Student: A glutamate sits among aromatic side chains at this site on enterobactin synthase component D from Rhodobacterales. What suits such a mixed surface?

The target, possibly one domain of the protein, is: MALDGDPLAELATALERVLPPGVAMAAEDPAAPEGGLFAVEAEAMARAVPARRAEFAAGRRAAHRAMARLGLAPAPVAMGPDRVPVWPRGLIGSISHCEGACVALVARMADMQAVAVDLEPDADLPDDLLPVVCSPAERAWLRDLAPARTGRMARLIFSVKECVYKLQYPLTGKIMEFSDVEVEIDLSHQRFSARLAAHDTKHAPPWTLAGRFGQAGGVMFCLSFAR

The starting 89-residue minibinder is: MEIKFTQNSTDDGAAIRFPYELAKALEIPNDGDVDVTVSGFRFNPDDSATVRLSIDGPKDTEIDPDKLKAAVKKLAKLMNIKIIAIPVD

Here is the predicted structure of the unmutated complex.
Amino acid sequence: MALDGDPLAELATALERVLPPGVAMAAEDPAAPEGGLFAVEAEAMARAVPARRAEFAAGRRAAHRAMARLGLAPAPVAMGPDRVPVWPRGLIGSISHCEGACVALVARMADMQAVAVDLEPDADLPDDLLPVVCSPAERAWLRDLAPARTGRMARLIFSVKECVYKLQYPLTGKIMEFSDVEVEIDLSHQRFSARLAAHDTKHAPPWTLAGRFGQAGGVMFCLSFAR
Amino acid sequence: MEIKFTQNSTDDGAAIRFPYELAKALEIPNDGDVDVTVSGFRFNPDDSATVRLSIDGPKDTEIDPDKLKAAVKKLAKLMNIKIIAIPVD
């Protein structure tokens, strides 16, 4: 049996199961030798330290492979002035990385308005960061859980907030803080909803985003999309 | 009071958020007695970023530098931001 206990393969398999139609995904190991960058991608990292270059290269390799899975030739994913990936015309995507794993999602703009993935260590949120990350209502929910689960579920709330931030930012351009997001977790179905507290309620109604979460290969993940 | 630090932002999906979250994190222990604002933020050519925060509050608003450094490093670790330097004074 090949690849039993391969954390990256386990993560990729788990993500594949929950992808909506029209979204392609690929996973890469940041520790693999760097390479496979287009010139414009390599230039963005010309002065970066080696560990950062390797991580960046893994993300762009994952993006290129995801494009190929959509039946497209790989194309450069540049880095914008805000350090957000700049996708080729007609495409959208999301890149996330943590220790040992990097994942990219790609979709056609005709099929999806936005996609986002967040990868986190499957580890507890530090207790003293709880009031920084979690709202009063979220903390009340955490207090109702078994004590052994509280730190991990707080980390999940953090990951959801990272994920929905990445989902909305390409659409709105808004810098949102943890306190701008209210998260609800459905543990039974491994789903979440997030209500964005909105910037200017006179012009737009409150925005609710939804997604899926899971754990595989020592990694906690969140996935969200908007049609 | 003004704090400067240099960071290597590794969250290339939404990395510009860290200084604003740090400002909020520094206000929370003080129950609104202290205002922390991002007064400067730039990306450097070497893929690092330099951030300046201004802290305004009651008389003797100096915060213990060690506690400040610990708070910066803890939030940075959560958000996958590598702190390169927090110059003192």

Tutor: That is target E162, which pairs with binder R17. The structures and binding effects here are predictions rather than measurements, and may be mistaken.

Student: The first step is A14F, at a position in the binder's first helix with no steady target contact.

Tutor: Predicted binding is much weaker, and the model cannot place the binder reliably. The ring may be too bulky here.

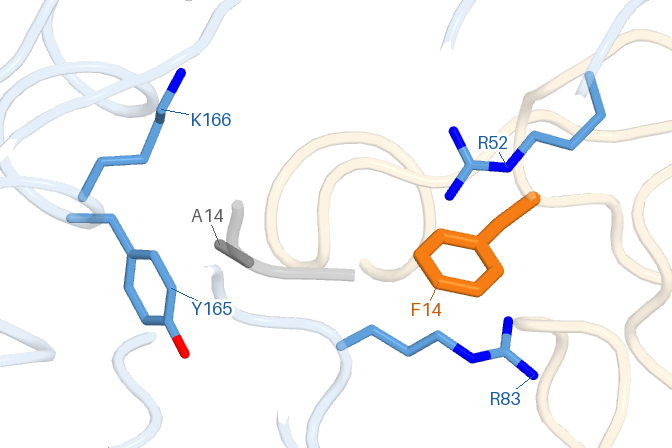
A14F, overlaid on the earlier pose, near target R52, R83, Y165 and K166, with the old side chain gray, the new orange and target residues blue. Only one of the repeated predictions is pictured each time, with dashes for its possible hydrogen bonds; the description keeps to bonds found in a majority of the models.

Student: What about E21V in that helix? The glutamate touches target E177 and F178, hydrogen-bonding to the latter's backbone.

Tutor: Predicted binding is stronger, and this becomes the working design. Valine rests against target F178, while binder R17 gains a hydrogen bond to target M176's backbone. A small nonpolar group probably suits the ring and avoids repelling its acidic neighbor.

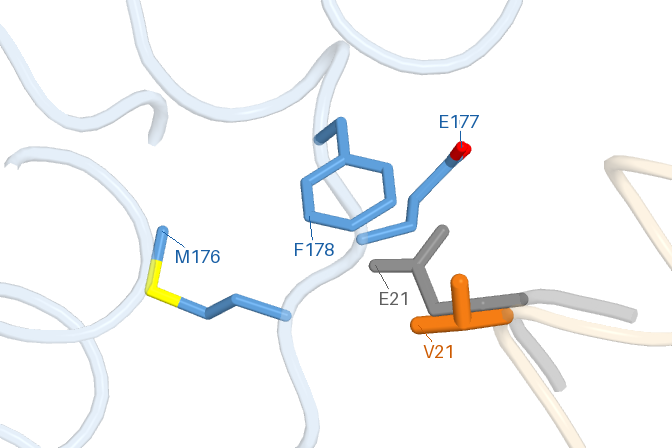
E21V beside target M176, E177 and F178.

Student: And I16F, K24R and A25L together? Along that helix, I16 touches target D82 and I175, K24 target E177, and A25 target V132.

Tutor: The set is computed to be unfavorable and is dropped. F16 meets target Y169 and I175, R24 pairs with target E177, and L25 reaches target L129 as well as V132. These plausible contacts don't explain the loss.

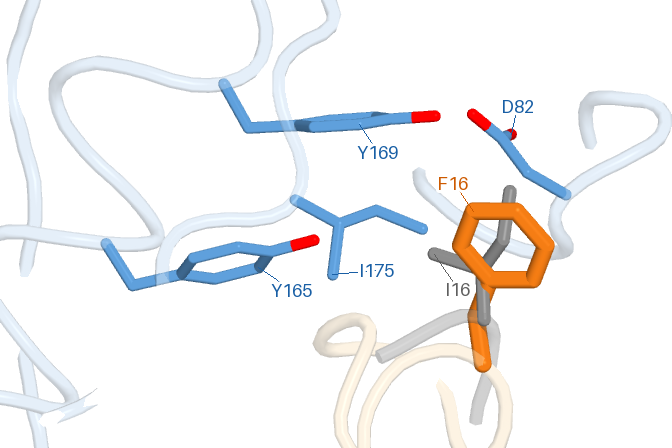
I16F among target D82, Y165, Y169 and I175.

Student: What if K24I alone replaces the lysine beside target E177?

Tutor: That design is less likely to bind, by the model. Isoleucine still touches the glutamate, but presumably misses lysine's attraction to it.

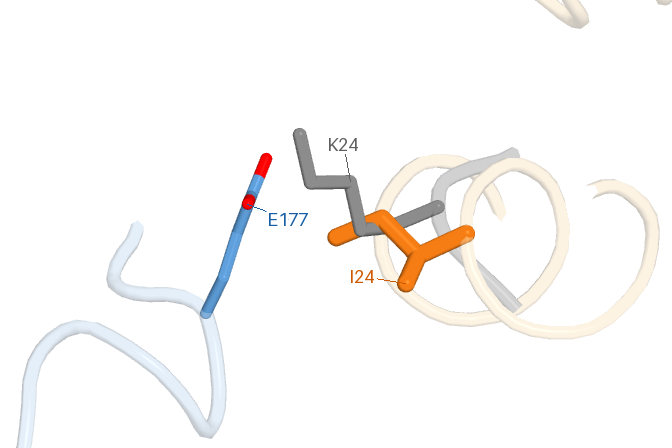
K24I next to target E177.

Student: R17Q changes the first-helix arginine that pairs with target E162, touches Y165 and bonds to M176's backbone. What follows?

Tutor: It is predicted to be tolerated, without gain, so arginine stays. Glutamine hydrogen-bonds to target E162 and keeps the other two contacts, suggesting the charge is dispensable.

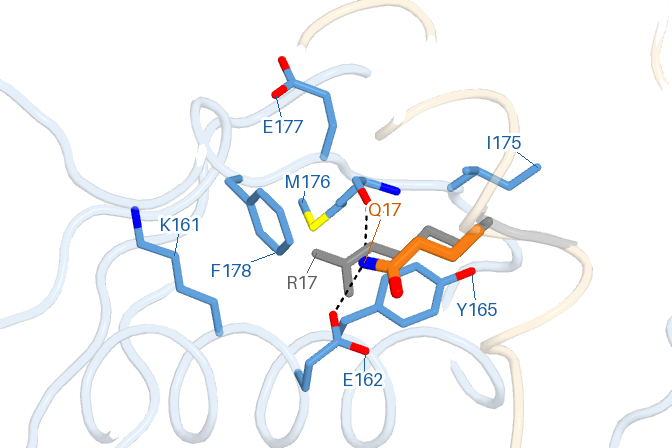
R17Q with target E162, Y165 and M176.

Student: How about G13D? This loop glycine only grazes target R83, V84 and Y165.

Tutor: Predicted binding is about the same, so glycine remains. The aspartate meets target K166 as binder D12 loses its packing there, perhaps an even trade.

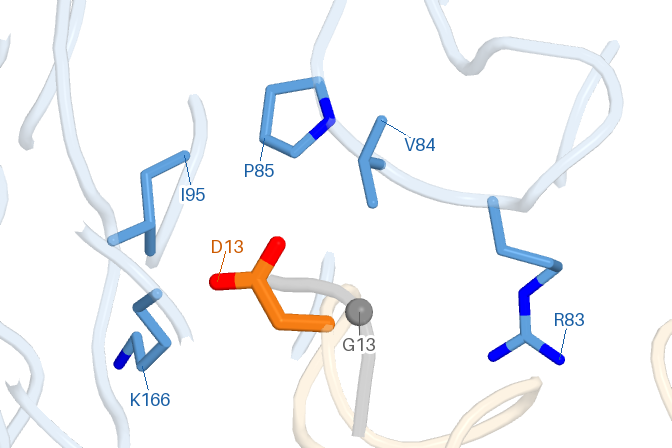
G13D near target R83, V84 and K166.

Student: In the second helix, K74 touches target L129 and forms a salt bridge with D128. What does K74E do?

Tutor: The reversal is computed to be neutral and isn't adopted. Glutamate still touches target L129 but faces D128's like charge, so the bridge probably contributes little.

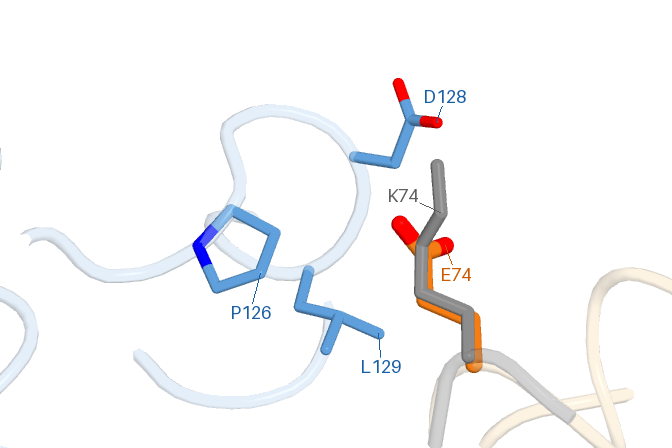
K74E beside target D128 and L129.

Student: Next come S9K, D11F and L78I. In the loop, S9's backbone bonds to target E55, while D11 pairs with target R52 and R60 and bonds to H97. Second-helix L78 lies against target L125, L129, R155 and F158.

Tutor: Together they are predicted to be very damaging. K9 pairs with target D118 and E120, F11 meets target P85, I95 and K166, and I78 trades target R155 for P126. Losing D11's polar network may matter, though no change is isolated.

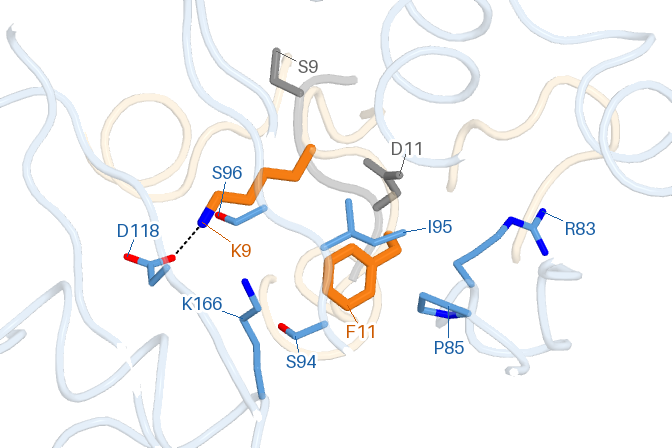
D11F and S9K near target P85, I95, D118 and K166.

Student: What does R17N do at the arginine contacting target E162, Y165 and M176?

Tutor: Predicted binding holds level, and the working design stands. Asparagine loses target E162 but retains Y165 and the M176 backbone bond, which may be the more useful contacts.

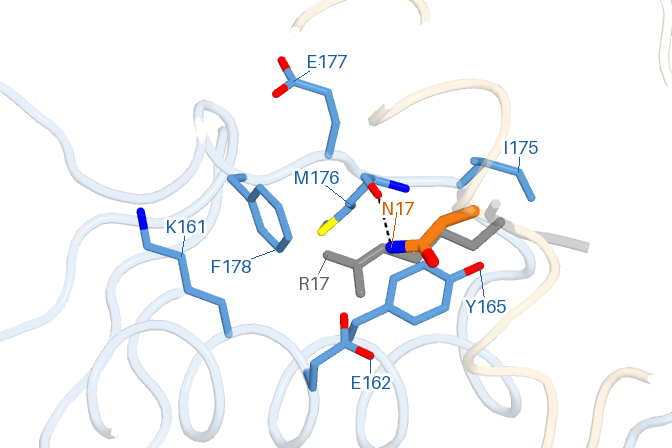
R17N with target E162, Y165 and M176.

Student: And D12R, at the loop aspartate paired with target K166?

Tutor: Predicted binding is weaker. Arginine lies along target R83, V84 and P85, close to R60. Exchanging attraction for repulsion in this basic patch is the likely cost.

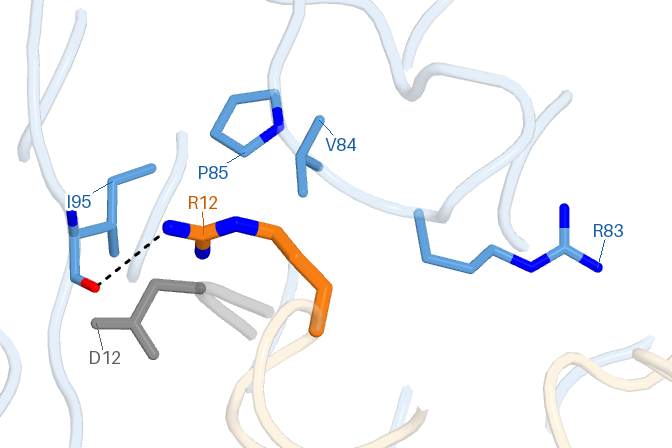
D12R near target R83, V84 and P85, with the old binder overlaid on the new pose.

Student: Consider Q7Y, N8V and M79K. On the first strand, Q7's backbone bonds to target R52, and N8 brushes target A51, R52 and E55. The binder's second-helix M79 touches target F158.

Tutor: This step is computed to be highly unfavorable. Y7 has no lasting contact, V8 meets target R52, and K79 pairs with target E162 while touching F158. Burying lysine might cost more than the pairing repays, but the strand changes could also be responsible.

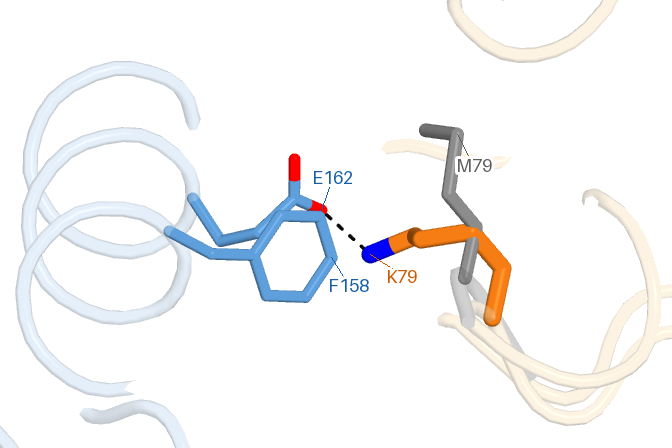
M79K beside target F158 and E162.

Student: What about K74T, at the lysine against target D128 and L129?

Tutor: It is predicted to be tolerated, though no better, so lysine stays. Threonine keeps only target L129, again suggesting an optional salt bridge.

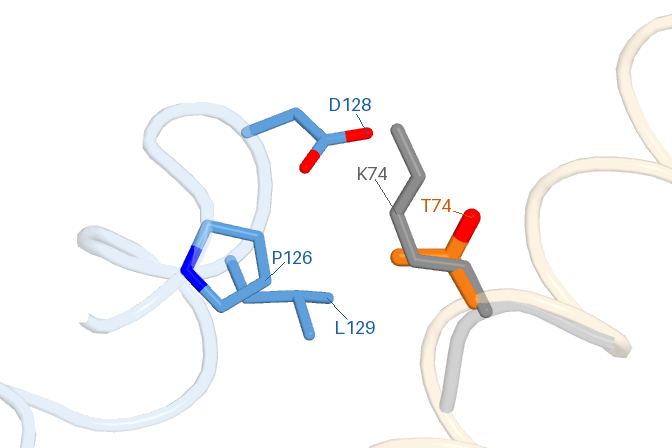
K74T near target D128 and L129.

Student: On the second strand, F43 rests against target D82 and R83. How does F43L fare?

Tutor: The design is about as likely to bind, by the model, and phenylalanine stays. Leucine retains target R83, so the ring seems unnecessary.

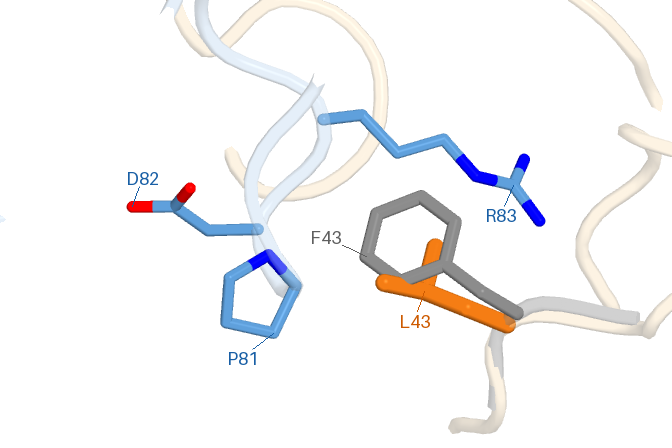
F43L beside target P81, D82 and R83.

Student: Now take D11E, D12E and I16L. D11 engages target R52, R60 and H97, D12 target K166, and I16 target D82 and I175.

Tutor: The combination is predicted to be advantageous and joins E21V in the working design. E11 takes over the bridge to target K166 and hydrogen-bonds to target S96 and H97's backbone, despite nearby D118. E12 touches target P85, and L16 target I175. Longer acids may reach better partners, but the credit belongs to the set.

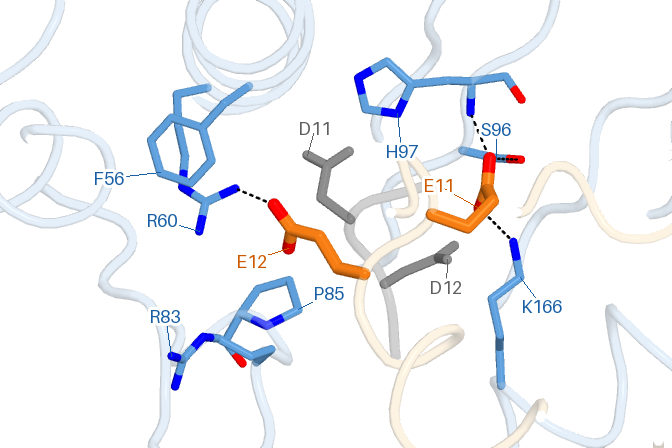
D12E and D11E among target R60, P85, S96, H97 and K166.

Student: From there, what of G13D, K24E and M79K? G13 skims target D82, R83 and V84, K24 touches target E177, and binder M79 now meets target F158 and F178.

Tutor: Predicted binding is far weaker. D13 makes only glancing contact, E24 gains hydrogen bonds to target F178 and S179 but sits against acidic E177, and K79 pairs with target E162 while losing F178. Either of those last two charges could be poorly placed.

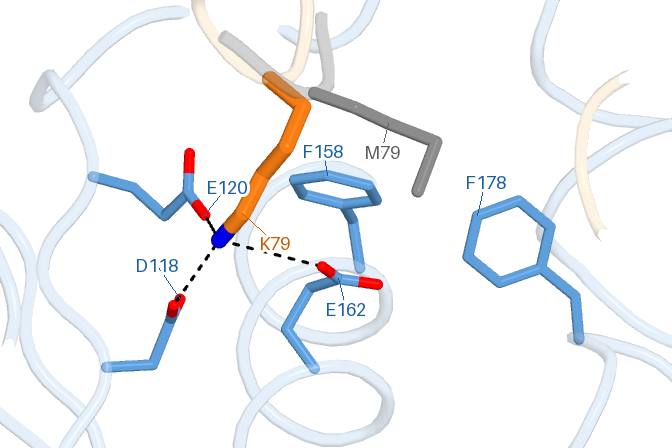
M79K near target F158, E162 and F178.

Student: And R17L, D46S and D47N? R17 contacts target E162, Y165, I175 and M176. Loop residue D46 touches target R47, while third-strand D47 touches target M45 and pairs with target R52 and R83.

Tutor: By the model, this design is much less likely to bind. L17 touches target Y165 and F178 without the backbone bond, S46 hardly reaches target R47, and N47 trades its salt bridges for a hydrogen bond to target R83. Any of these polar losses might contribute.

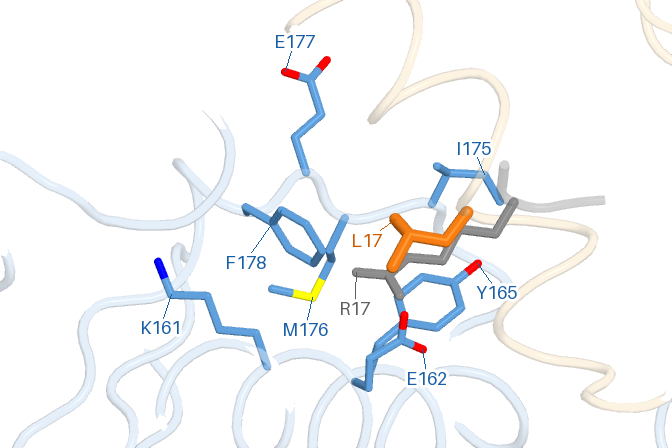
R17L with target E162, Y165, M176 and F178.

Student: How about E11Q, K74L and M79I? E11 holds target S96, H97 and K166, K74 target D128 and L129, and binder M79 target F158 and F178.

Tutor: They are computed to be strongly unfavorable. Q11 merely brushes target E120, L74 keeps its neighbors without the bridge, and I79 loses target F178. Since position 74 accepts other changes, 11 and 79 are likelier causes.

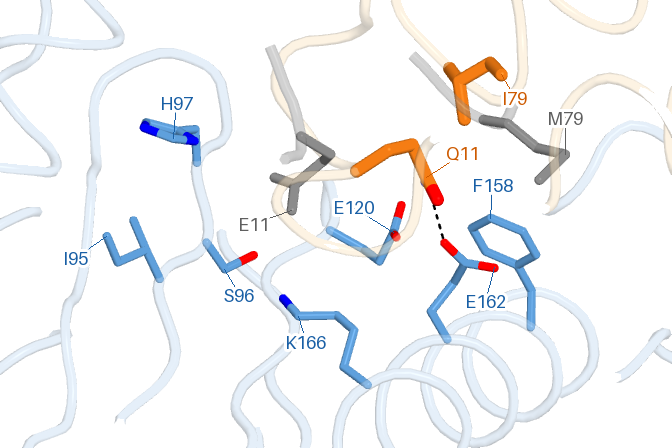
E11Q and M79I with target S96, H97, E120, F158 and K166.

Student: What about L16R, K74R and L75M? L16 touches target I175, K74 target D128 and L129, and second-helix L75 just grazes target V132 and F178.

Tutor: The step is predicted to be damaging. R16 pairs with target D82, R74 with target D128, and M75 meets target V132. Both arginines give up nonpolar contacts, which may outweigh their salt bridges.

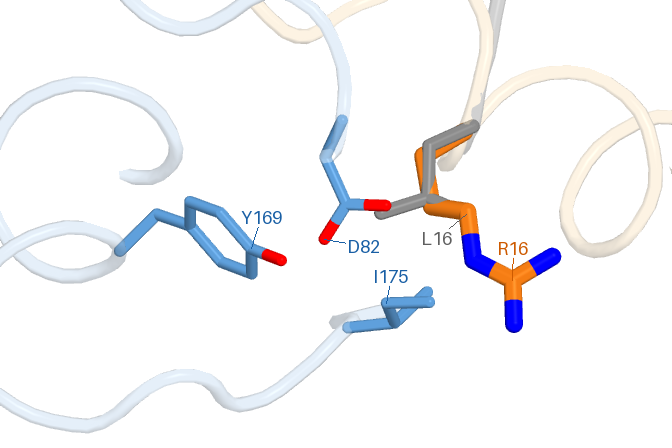
L16R near target D82, Y169 and I175.

Student: Which design comes out best overall?

Tutor: The one carrying D11E, D12E, I16L and E21V. Its interface is confidently modelled, and its predicted binding is stronger than the starting design's: MEIKFTQNSTEEGAALRFPYVLAKALEIPNDGDVDVTVSGFRFNPDDSATVRLSIDGPKDTEIDPDKLKAAVKKLAKLMNIKIIAIPVD

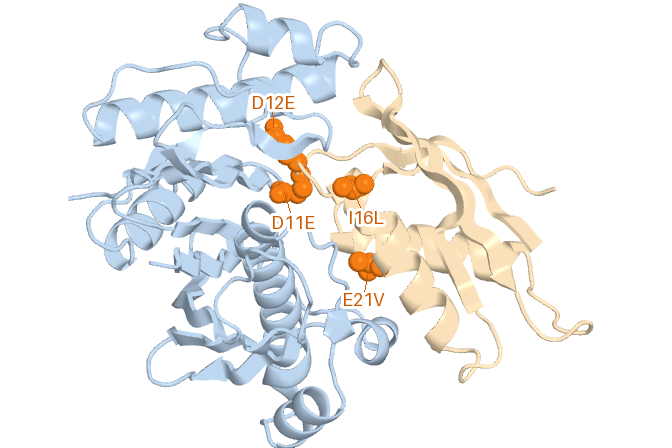
The final complex, with the target pale blue, the binder pale orange and side chains differing from the start as orange spheres.

Student: So what does this target want from a binder?

Tutor: The predictions favor nonpolar contacts from both helices: valine at 21 against target F178, L16 and Y20 against target I175, A25 and I28 against target V132, and L78 and M79 against target F158. Of these, only the valine is supported by a single change. They also favor acids at binder 11, 12 and 47, around the target's basic patch, and a side chain at 17 that can hydrogen-bond to target M176's backbone. Lysine suits 24, beside target E177, while 43 and 74 appear more forgiving.

They argue against phenylalanine at binder 14, arginine at 12 and isoleucine at 24. Lysine at 79 and removing the acid at 11 or 47 also look unfavorable, though that evidence comes from combined changes. A new salt bridge is no guarantee of stronger predicted binding.